# Nanobody mutations against a DUF2591 domain-containing protein

Target, a DUF2591 domain-containing protein from Gammaproteobacteria: MNVATLEGKELDYWMYKHACEVLENNGTKEEFESGYADGRFHFCEDKALLPDLLETYTINLQRLAGEWLASTSGHSYYADSPLVAANRLVIALRFGSNVEE

Starting nanobody, numbered sequentially along the chain: QVQLVESGGGLVQAEGSLRLSCLVSGDSFAAELMGWYRQAPGKQREFVARILWGTIIFYADSVRGRFTISKDNSKKTLYLQMGSLQPEDTAVYYCRLLRRGDYWGQGTQVTVSS

Predicted structure:
Amino acid sequence: MNVATLEGKELDYWMYKHACEVLENNGTKEEFESGYADGRFHFCEDKALLPDLLETYTINLQRLAGEWLASTSGHSYYADSPLVAANRLVIALRFGSNVEE
Amino acid sequence: QVQLVESGGGLVQAEGSLRLSCLVSGDSFAAELMGWYRQAPGKQREFVARILWGTIIFYADSVRGRFTISKDNSKKTLYLQMGSLQPEDTAVYYCRLLRRGDYWGQGTQVTVSS
């Protein structure tokens, strides 16, 4: 699946997969997995997440032609919202431009 | 480069409270993970509390309900508020920041007397 097309629940799923890899050696992954399964995380809609993502991954945001461009280190993704563009970019930084289950 | 300096440790009586601080200096305060770990004498280092992407918080079962992790972005400081302290909480406490690299502080001693 092309990361540039991820939205909604599919986008949240791959953000969740990214988080699971960060957490795997920390002993808290089970609690996070349970919380995700219960529908408690909405990464592509949680605007509070955006400032920390931008700074963590050194993401630049630009408004361009009615869309948002998120870019870092020669990688870029567009979306209708800055949070979705940033989420797509963060997923791609770990998994590449195509993701498969 | 990122540098971490812990403070706020010390000697406290059982049932007492302490607040640990971790000042982050260098490029950025934001990280994939920010957290507190501890190591008691003769034991392996263990996870205490963590923040994922600055917002999602996790606690070890042994401290849940007694400890609170928080941060202040403007001060570039990570906190651990420790309440209802018990002798079992005696350890060196370390802050950790995972951002492109894995950074650890030097540690601060917490000693809880009975």

All structures and binding effects here are model predictions, so experiments could show something different.

## Thr55 to Tyr

The binder's Thr55, in CDR2, only grazed the target's Ala48 and Leu49. With Tyr there, predicted affinity stayed about where it was. The ring lay against target Phe43, Asp46 and Leu49 and hydrogen-bonded to Asp46, but the binder's Arg99 lost a hydrogen bond, perhaps offsetting the gain. The starting design remained the parent sequence.

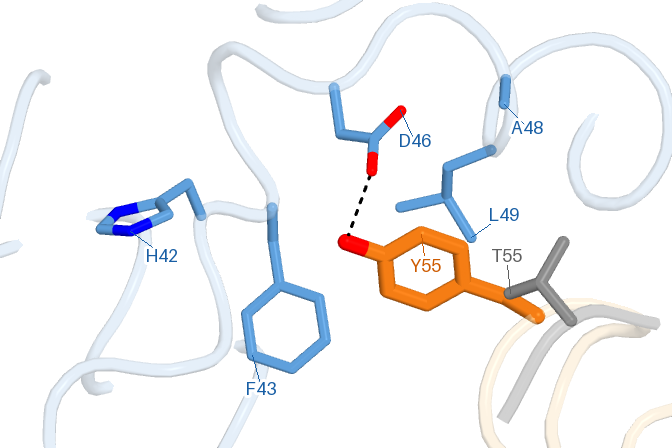
Thr55 to Tyr near target Phe43, Asp46 and Leu49, with the old side chain gray, the new one orange and target residues blue. In every panel, a dashed line is a polar contact in that particular model; the discussion ignores those that don't recur across predictions.

## Leu52 to Ile

The binder's Leu52, in CDR2, rested on target Ala19, Val22 and Phe32. In a word, the prediction for Ile was neutral. It kept Val22 and traded the other two for Leu23, so this hydrophobic patch apparently accepted either shape. Leu52 stayed.

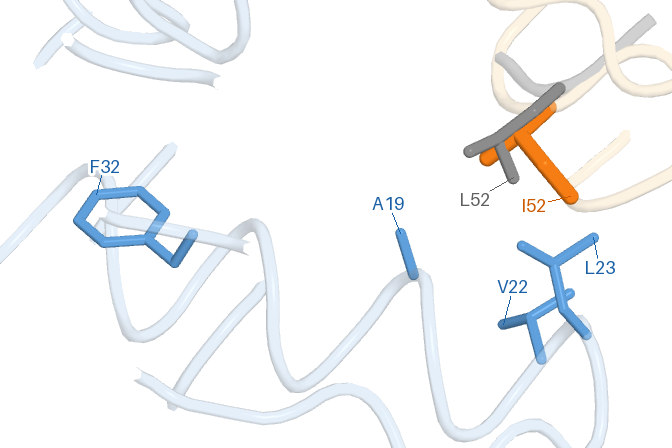
Leu52 to Ile among target Ala19, Val22, Leu23 and Phe32.

## Leu33 to Ile and Trp53 to Phe

The binder's Leu33, in CDR1, touched target Val22. Its Trp53, in CDR2, sat among target Met15, His18, Ala19, Phe43, Leu49 and Leu53 and hydrogen-bonded to Tyr57. This mutant's predicted affinity sank far below that of the parent sequence, and no reliable binding mode emerged. Phe is smaller and lacks the indole NH, which makes it my suspect, but the pair could not separate the two effects. Both were dropped.

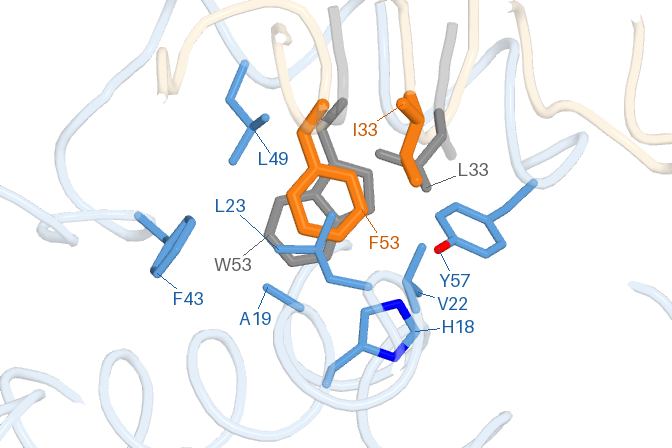
Trp53 to Phe and Leu33 to Ile, with target His18, Val22, Phe43 and Tyr57.

## Phe29 to Lys and Phe58 to Trp

In CDR1, the binder's Phe29 brushed target Glu55, while Phe58 in CDR2 covered target Leu23, Thr28 and Phe32. The modelled interaction lost a great deal of strength, and the mutant could not be placed with confidence. Trp may have been too bulky, or Lys may have unsettled CDR1. Neither was kept.

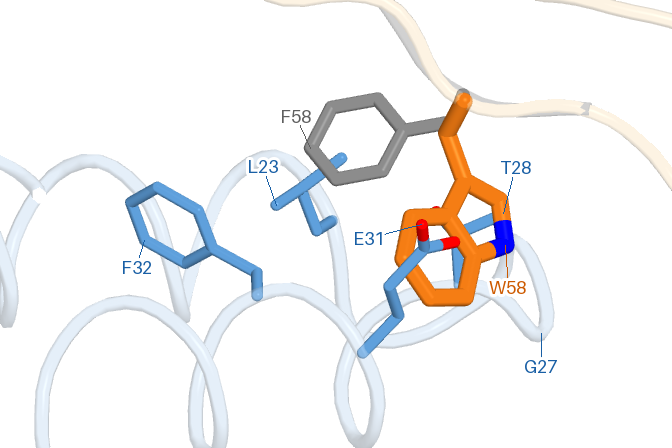
Phe58 to Trp, overlaid on the earlier design's pose, beside target Leu23, Thr28 and Phe32.

## Ala30 to Pro

The binder's Ala30, in CDR1, leaned on target Glu55. The computed verdict on Pro was favorable. It touched the same residue, while elsewhere the binder's Tyr37 and Arg50 gained polar contacts with target Glu24, and its Ser28 and Ala31 lost hydrogen bonds. Proline restricts the backbone, so it may have held the loop in a useful shape. This became the parent sequence.

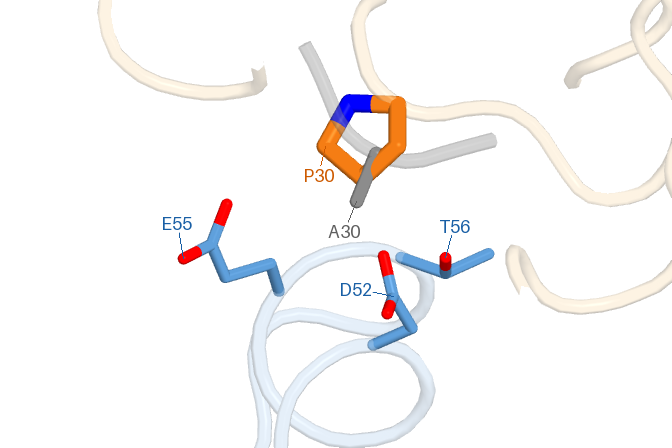
Ala30 to Pro beside target Asp52, Glu55 and Thr56.

## Tyr59 to Ser

The binder's Tyr59, in CDR2, hardly reached target Glu31. Ser was predicted to leave the binder about as potent at binding as the parent sequence. It made no consistent target contact, suggesting that this position contributed little. Tyr59 stayed.

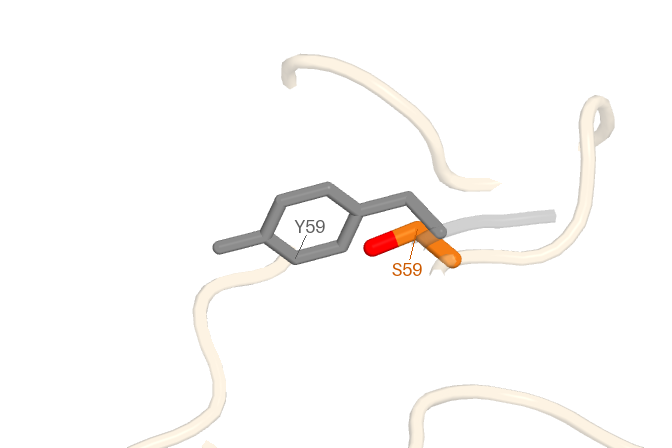
Tyr59 to Ser, with no target residue near enough to draw.

## Glu32 to Tyr and Thr55 to Ile

The binder's Glu32, in CDR1, hydrogen-bonded to target His18 and Tyr57, lay against Tyr57 and formed a salt bridge with Arg94. Its Thr55 skimmed target Ala48, Leu49 and Asp52. With both mutations, predicted affinity fell steeply. Tyr32 met target Val22 and Thr56 without the old polar bonds, and Ile55 settled on Ala48 and Leu49. The binder's Trp53 also stopped packing against target Tyr57. This mutant alone could not show which mutation was responsible, and it was discarded.

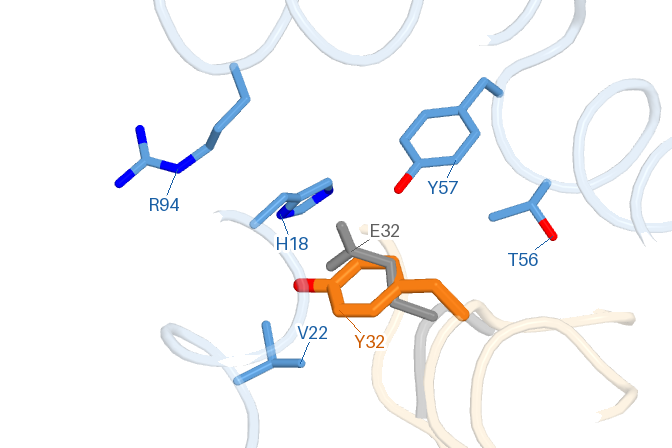
Glu32 to Tyr in the double mutant, with target His18, Val22, Thr56, Tyr57 and Arg94.

## Glu32 to Tyr alone

Here only the binder's Glu32 changed, with its links to target His18, Tyr57 and Arg94. If I had to sum up the prediction in a word, it'd be worse. Tyr32 contacted target Val22, Thr56 and Tyr57, but a broad, rigid ring may have suited that space poorly. The drop was smaller than the double mutant's, suggesting that Ile55 had added a cost there. The parent sequence was unchanged.

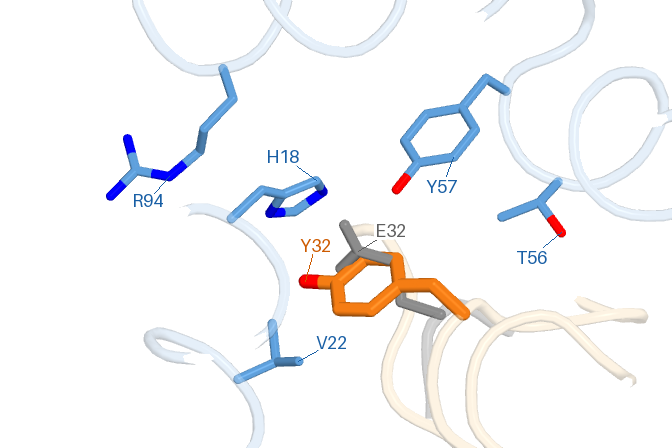
Glu32 to Tyr alone, near target His18, Val22, Thr56, Tyr57 and Arg94.

## Glu32 to Met

This mutation also replaced the binder's Glu32, the partner of target His18, Tyr57 and Arg94. The mutant's predicted affinity rose above that of the parent sequence. Met32 nestled against target His18, Ala19 and Val22, so the salt bridge appeared dispensable. A flexible, unbranched hydrophobic chain probably followed this helix surface better than Tyr could, without the cost of stripping water from a carboxylate. Met32 joined Pro30 in the parent sequence.

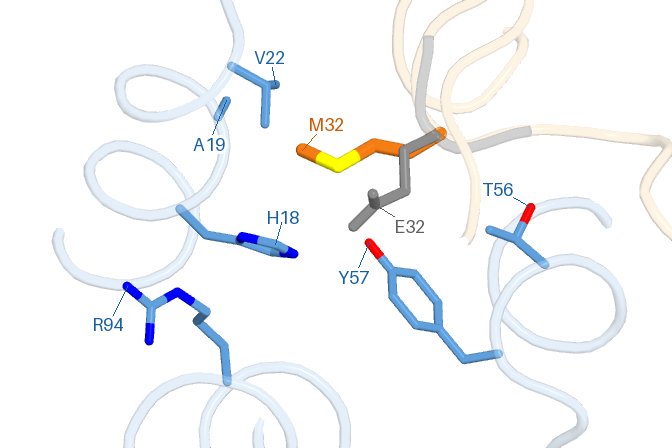
Glu32 to Met, with target His18, Ala19, Val22 and Tyr57.

## Ile56 to Glu

The binder's Ile56, in CDR2, rested on target Phe41 and Phe43. With Glu, the predicted interaction weakened drastically, and no dependable pose was found. A negative charge against two aromatic rings would likely give up both hydration and hydrophobic packing. Ile56 stayed.

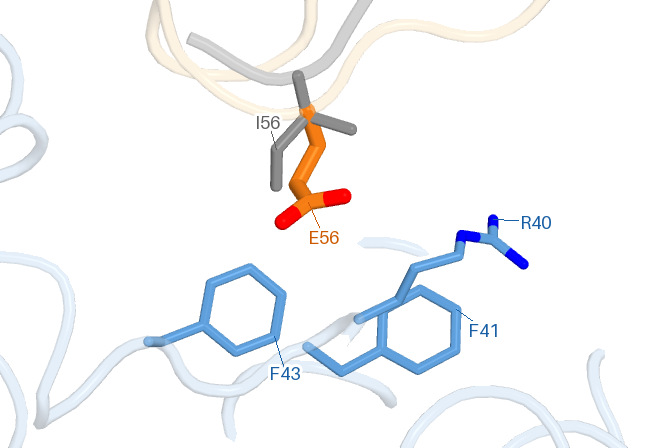
Ile56 to Glu near target Arg40, Phe41 and Phe43.

## Ala31 to Val

The binder's Ala31, in CDR1, made only glancing contact with target Thr56. Val came out as unfavorable in the prediction. It touched Thr56 just as lightly, while the binder's Arg99 lost its hold on target Glu55 and Thr56. The contacts gave no clear explanation, though a beta-branched residue may have strained the loop. Ala31 stayed.

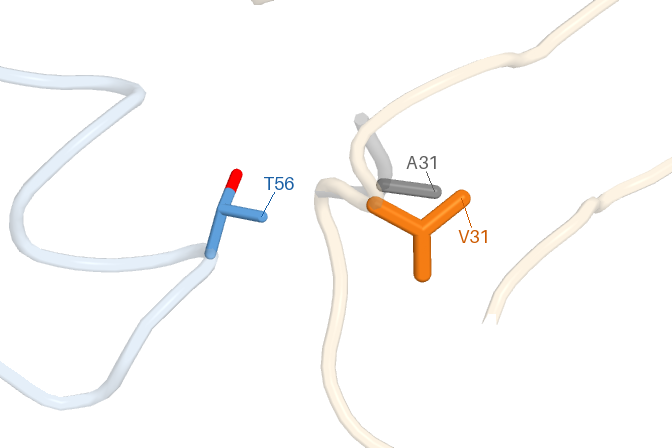
Ala31 to Val beside target Thr56.

## Trp53 to Leu

The binder's Trp53 still filled the pocket of target Met15, His18, Ala19, Phe43, Leu49 and Leu53, with its hydrogen bond to Tyr57. Leu was predicted to make the binder far less potent at binding, and no credible complex emerged. This single mutation pointed to Trp53 as an anchor. Like Phe, Leu probably underfilled the pocket, and it could not supply the hydrogen bond. Trp53 was retained.

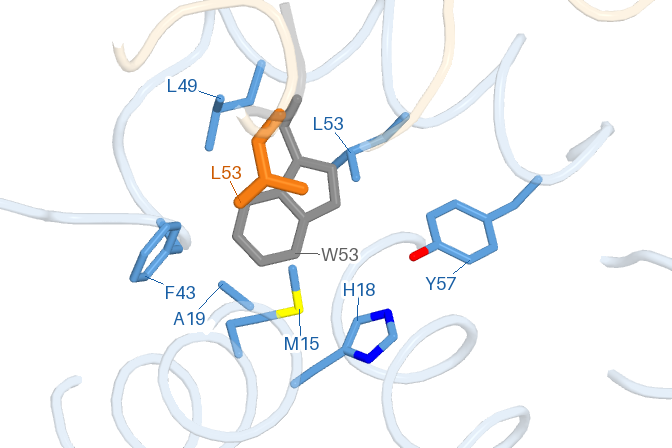
Trp53 to Leu among target Met15, His18, Phe43, Leu49, Leu53 and Tyr57.

## Pro30 to Thr and Arg50 to Leu

The binder's Pro30 lay against target Asp52 and Glu55, and its Arg50, in CDR2, formed a salt bridge with target Glu24. With the two mutations, predicted affinity rose. Thr30 kept the packing and added hydrogen bonds to target Asp52, Glu55 and Thr56, while the backbones of binder residues 29 and 31 bonded to the same stretch. Leu50 only brushed target Thr28. New hydrogen bonds or removal of a bulky charge could each have helped, so neither could yet take the credit. Both entered the parent sequence.

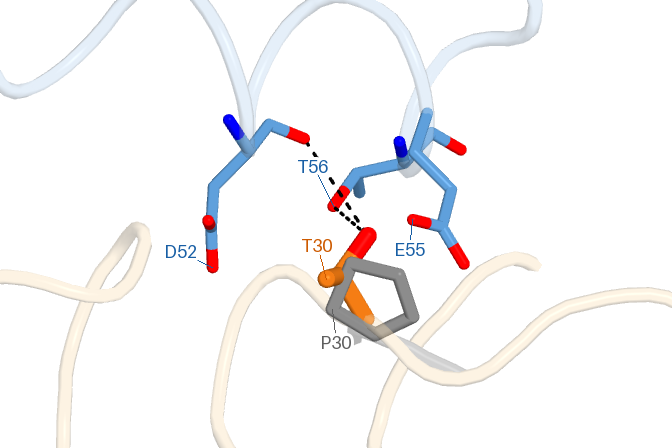
Pro30 to Thr beside target Asp52, Glu55 and Thr56.

## Leu98 to Arg

The binder's Leu98, in CDR3, touched target Val22. My one-word summary of the prediction for Arg would be neutral. Arg98 kept that contact and added a hydrogen bond to the Val22 backbone, which may only have repaid the cost of pulling a charged group from water. Leu98 stayed.

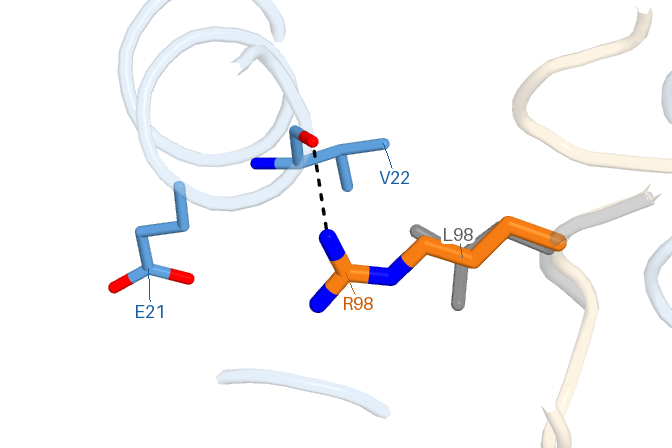
Leu98 to Arg near target Glu21 and Val22.

## Thr30 to Ala and Leu98 to Ile

The binder's Thr30 hydrogen-bonded to target Asp52, Glu55 and Thr56, and its Leu98 rested on target Val22. This mutant's predicted affinity slipped below that of the parent sequence. Ala30 retained only packing on Glu55, Ile98 made no lasting contact, and the binder's Leu33 also came off Val22. A looser CDR1, poorer coverage of Val22 or both might explain it. The pair was dropped.

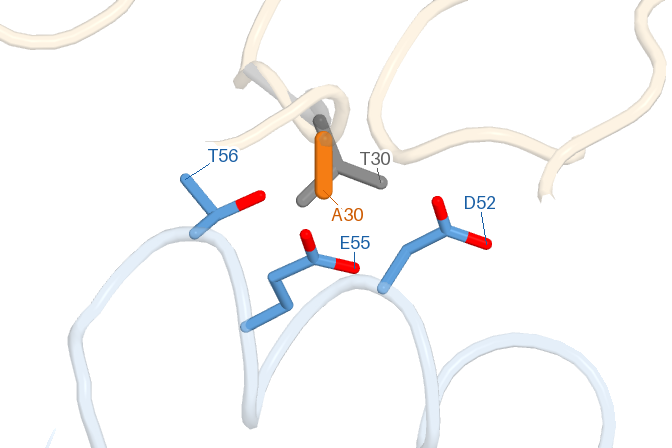
Thr30 to Ala beside target Asp52, Glu55 and Thr56.

## Phe29 to His and Phe58 to Asp

The binder's Phe29 hydrogen-bonded through its backbone to target Glu55, and its Phe58 covered target Leu23, Thr28, Glu31 and Phe32. The modelled interaction kept roughly the strength of the parent sequence. His29 only skimmed Glu55, while Asp58 hydrogen-bonded to the side chain and backbone of Thr28. Those bonds, along with new contacts to target Asn26 and Gly27 from neighboring binder residues, may have compensated for the lost aromatic packing. Neither mutation was carried forward.

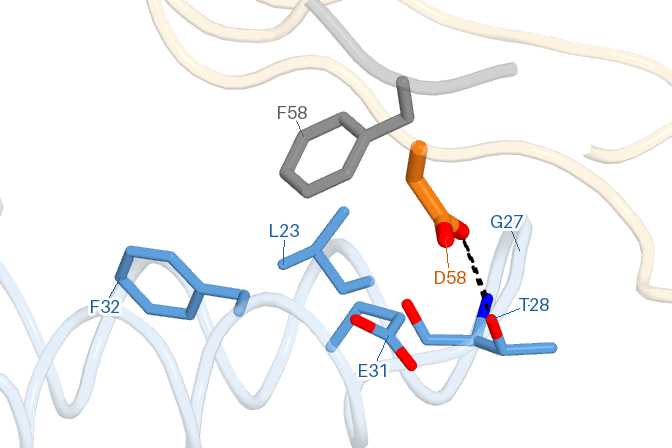
Phe58 to Asp near target Leu23, Gly27, Thr28, Glu31 and Phe32.

## Thr30 to Pro

This mutation took away the binder's Thr30, with its bonds to target Asp52, Glu55 and Thr56, while leaving Leu50 in place. The prediction was essentially no effect. Pro30 simply packed on Glu55, and the binder's Arg99 regained contact with target Glu55 and Thr56. Proline's rigidity may have substituted for threonine's hydrogen bonds. Since the two scored alike, the earlier double mutant's gain probably came mainly from Arg50 to Leu, although Leu50's sparse contacts did not explain why. Thr30 stayed.

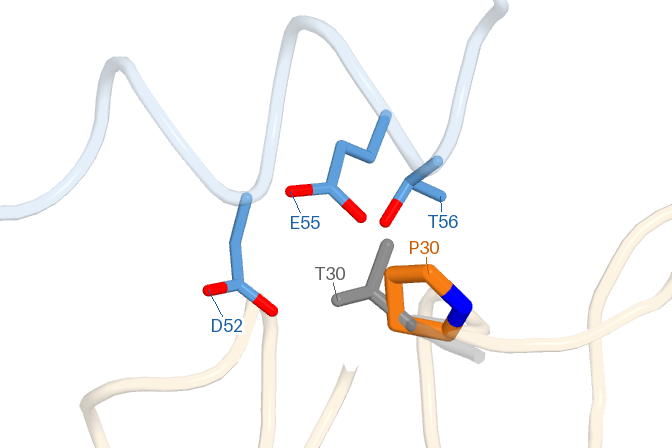
Thr30 to Pro beside target Asp52, Glu55 and Thr56.

## What this target wants from a binder

The best design carried Ala30 to Thr, Glu32 to Met and Arg50 to Leu. It was predicted to bind far better than the starting nanobody, with a confidently modelled interface.

Final sequence: QVQLVESGGGLVQAEGSLRLSCLVSGDSFTAMLMGWYRQAPGKQREFVALILWGTIIFYADSVRGRFTISKDNSKKTLYLQMGSLQPEDTAVYYCRLLRRGDYWGQGTQVTVSS

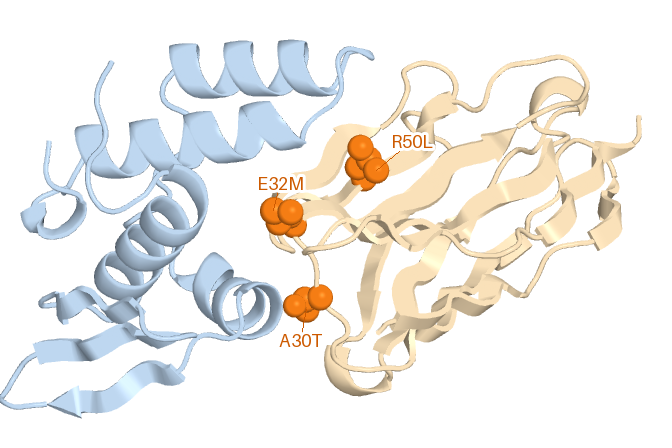
The final complex, with the target pale blue, the binder pale orange and side chains that differ from the start as orange spheres.

The predictions favored a hydrophobic CDR2 core: Trp53 filling the target's pocket and hydrogen-bonding to its Tyr57, Ile56 on target Phe41 and Phe43, and Leu or Ile at binder position 52. In CDR1, they favored flexible Met32 against target Val22 and Tyr57, small Ala31, and Thr or Pro at position 30 beside target Glu55. Leu appeared preferable to Arg at binder position 50.

Around that core, the binder's Arg64, Lys71 and Arg96 formed modelled salt bridges with target Glu31, Asp52 and Glu24, respectively, though none was tested by mutation. Extra hydrogen bonds from binder positions 55 and 98 brought no predicted gain, and position 58 tolerated Asp when paired with His29.

The predictions argued against shrinking Trp53, putting Glu at 56, Tyr at 32 or Val at 31, and combining Lys29 with Trp58 or Ala30 with Ile98. Overall, they favored well-fitting nonpolar side chains over simply adding polar contacts.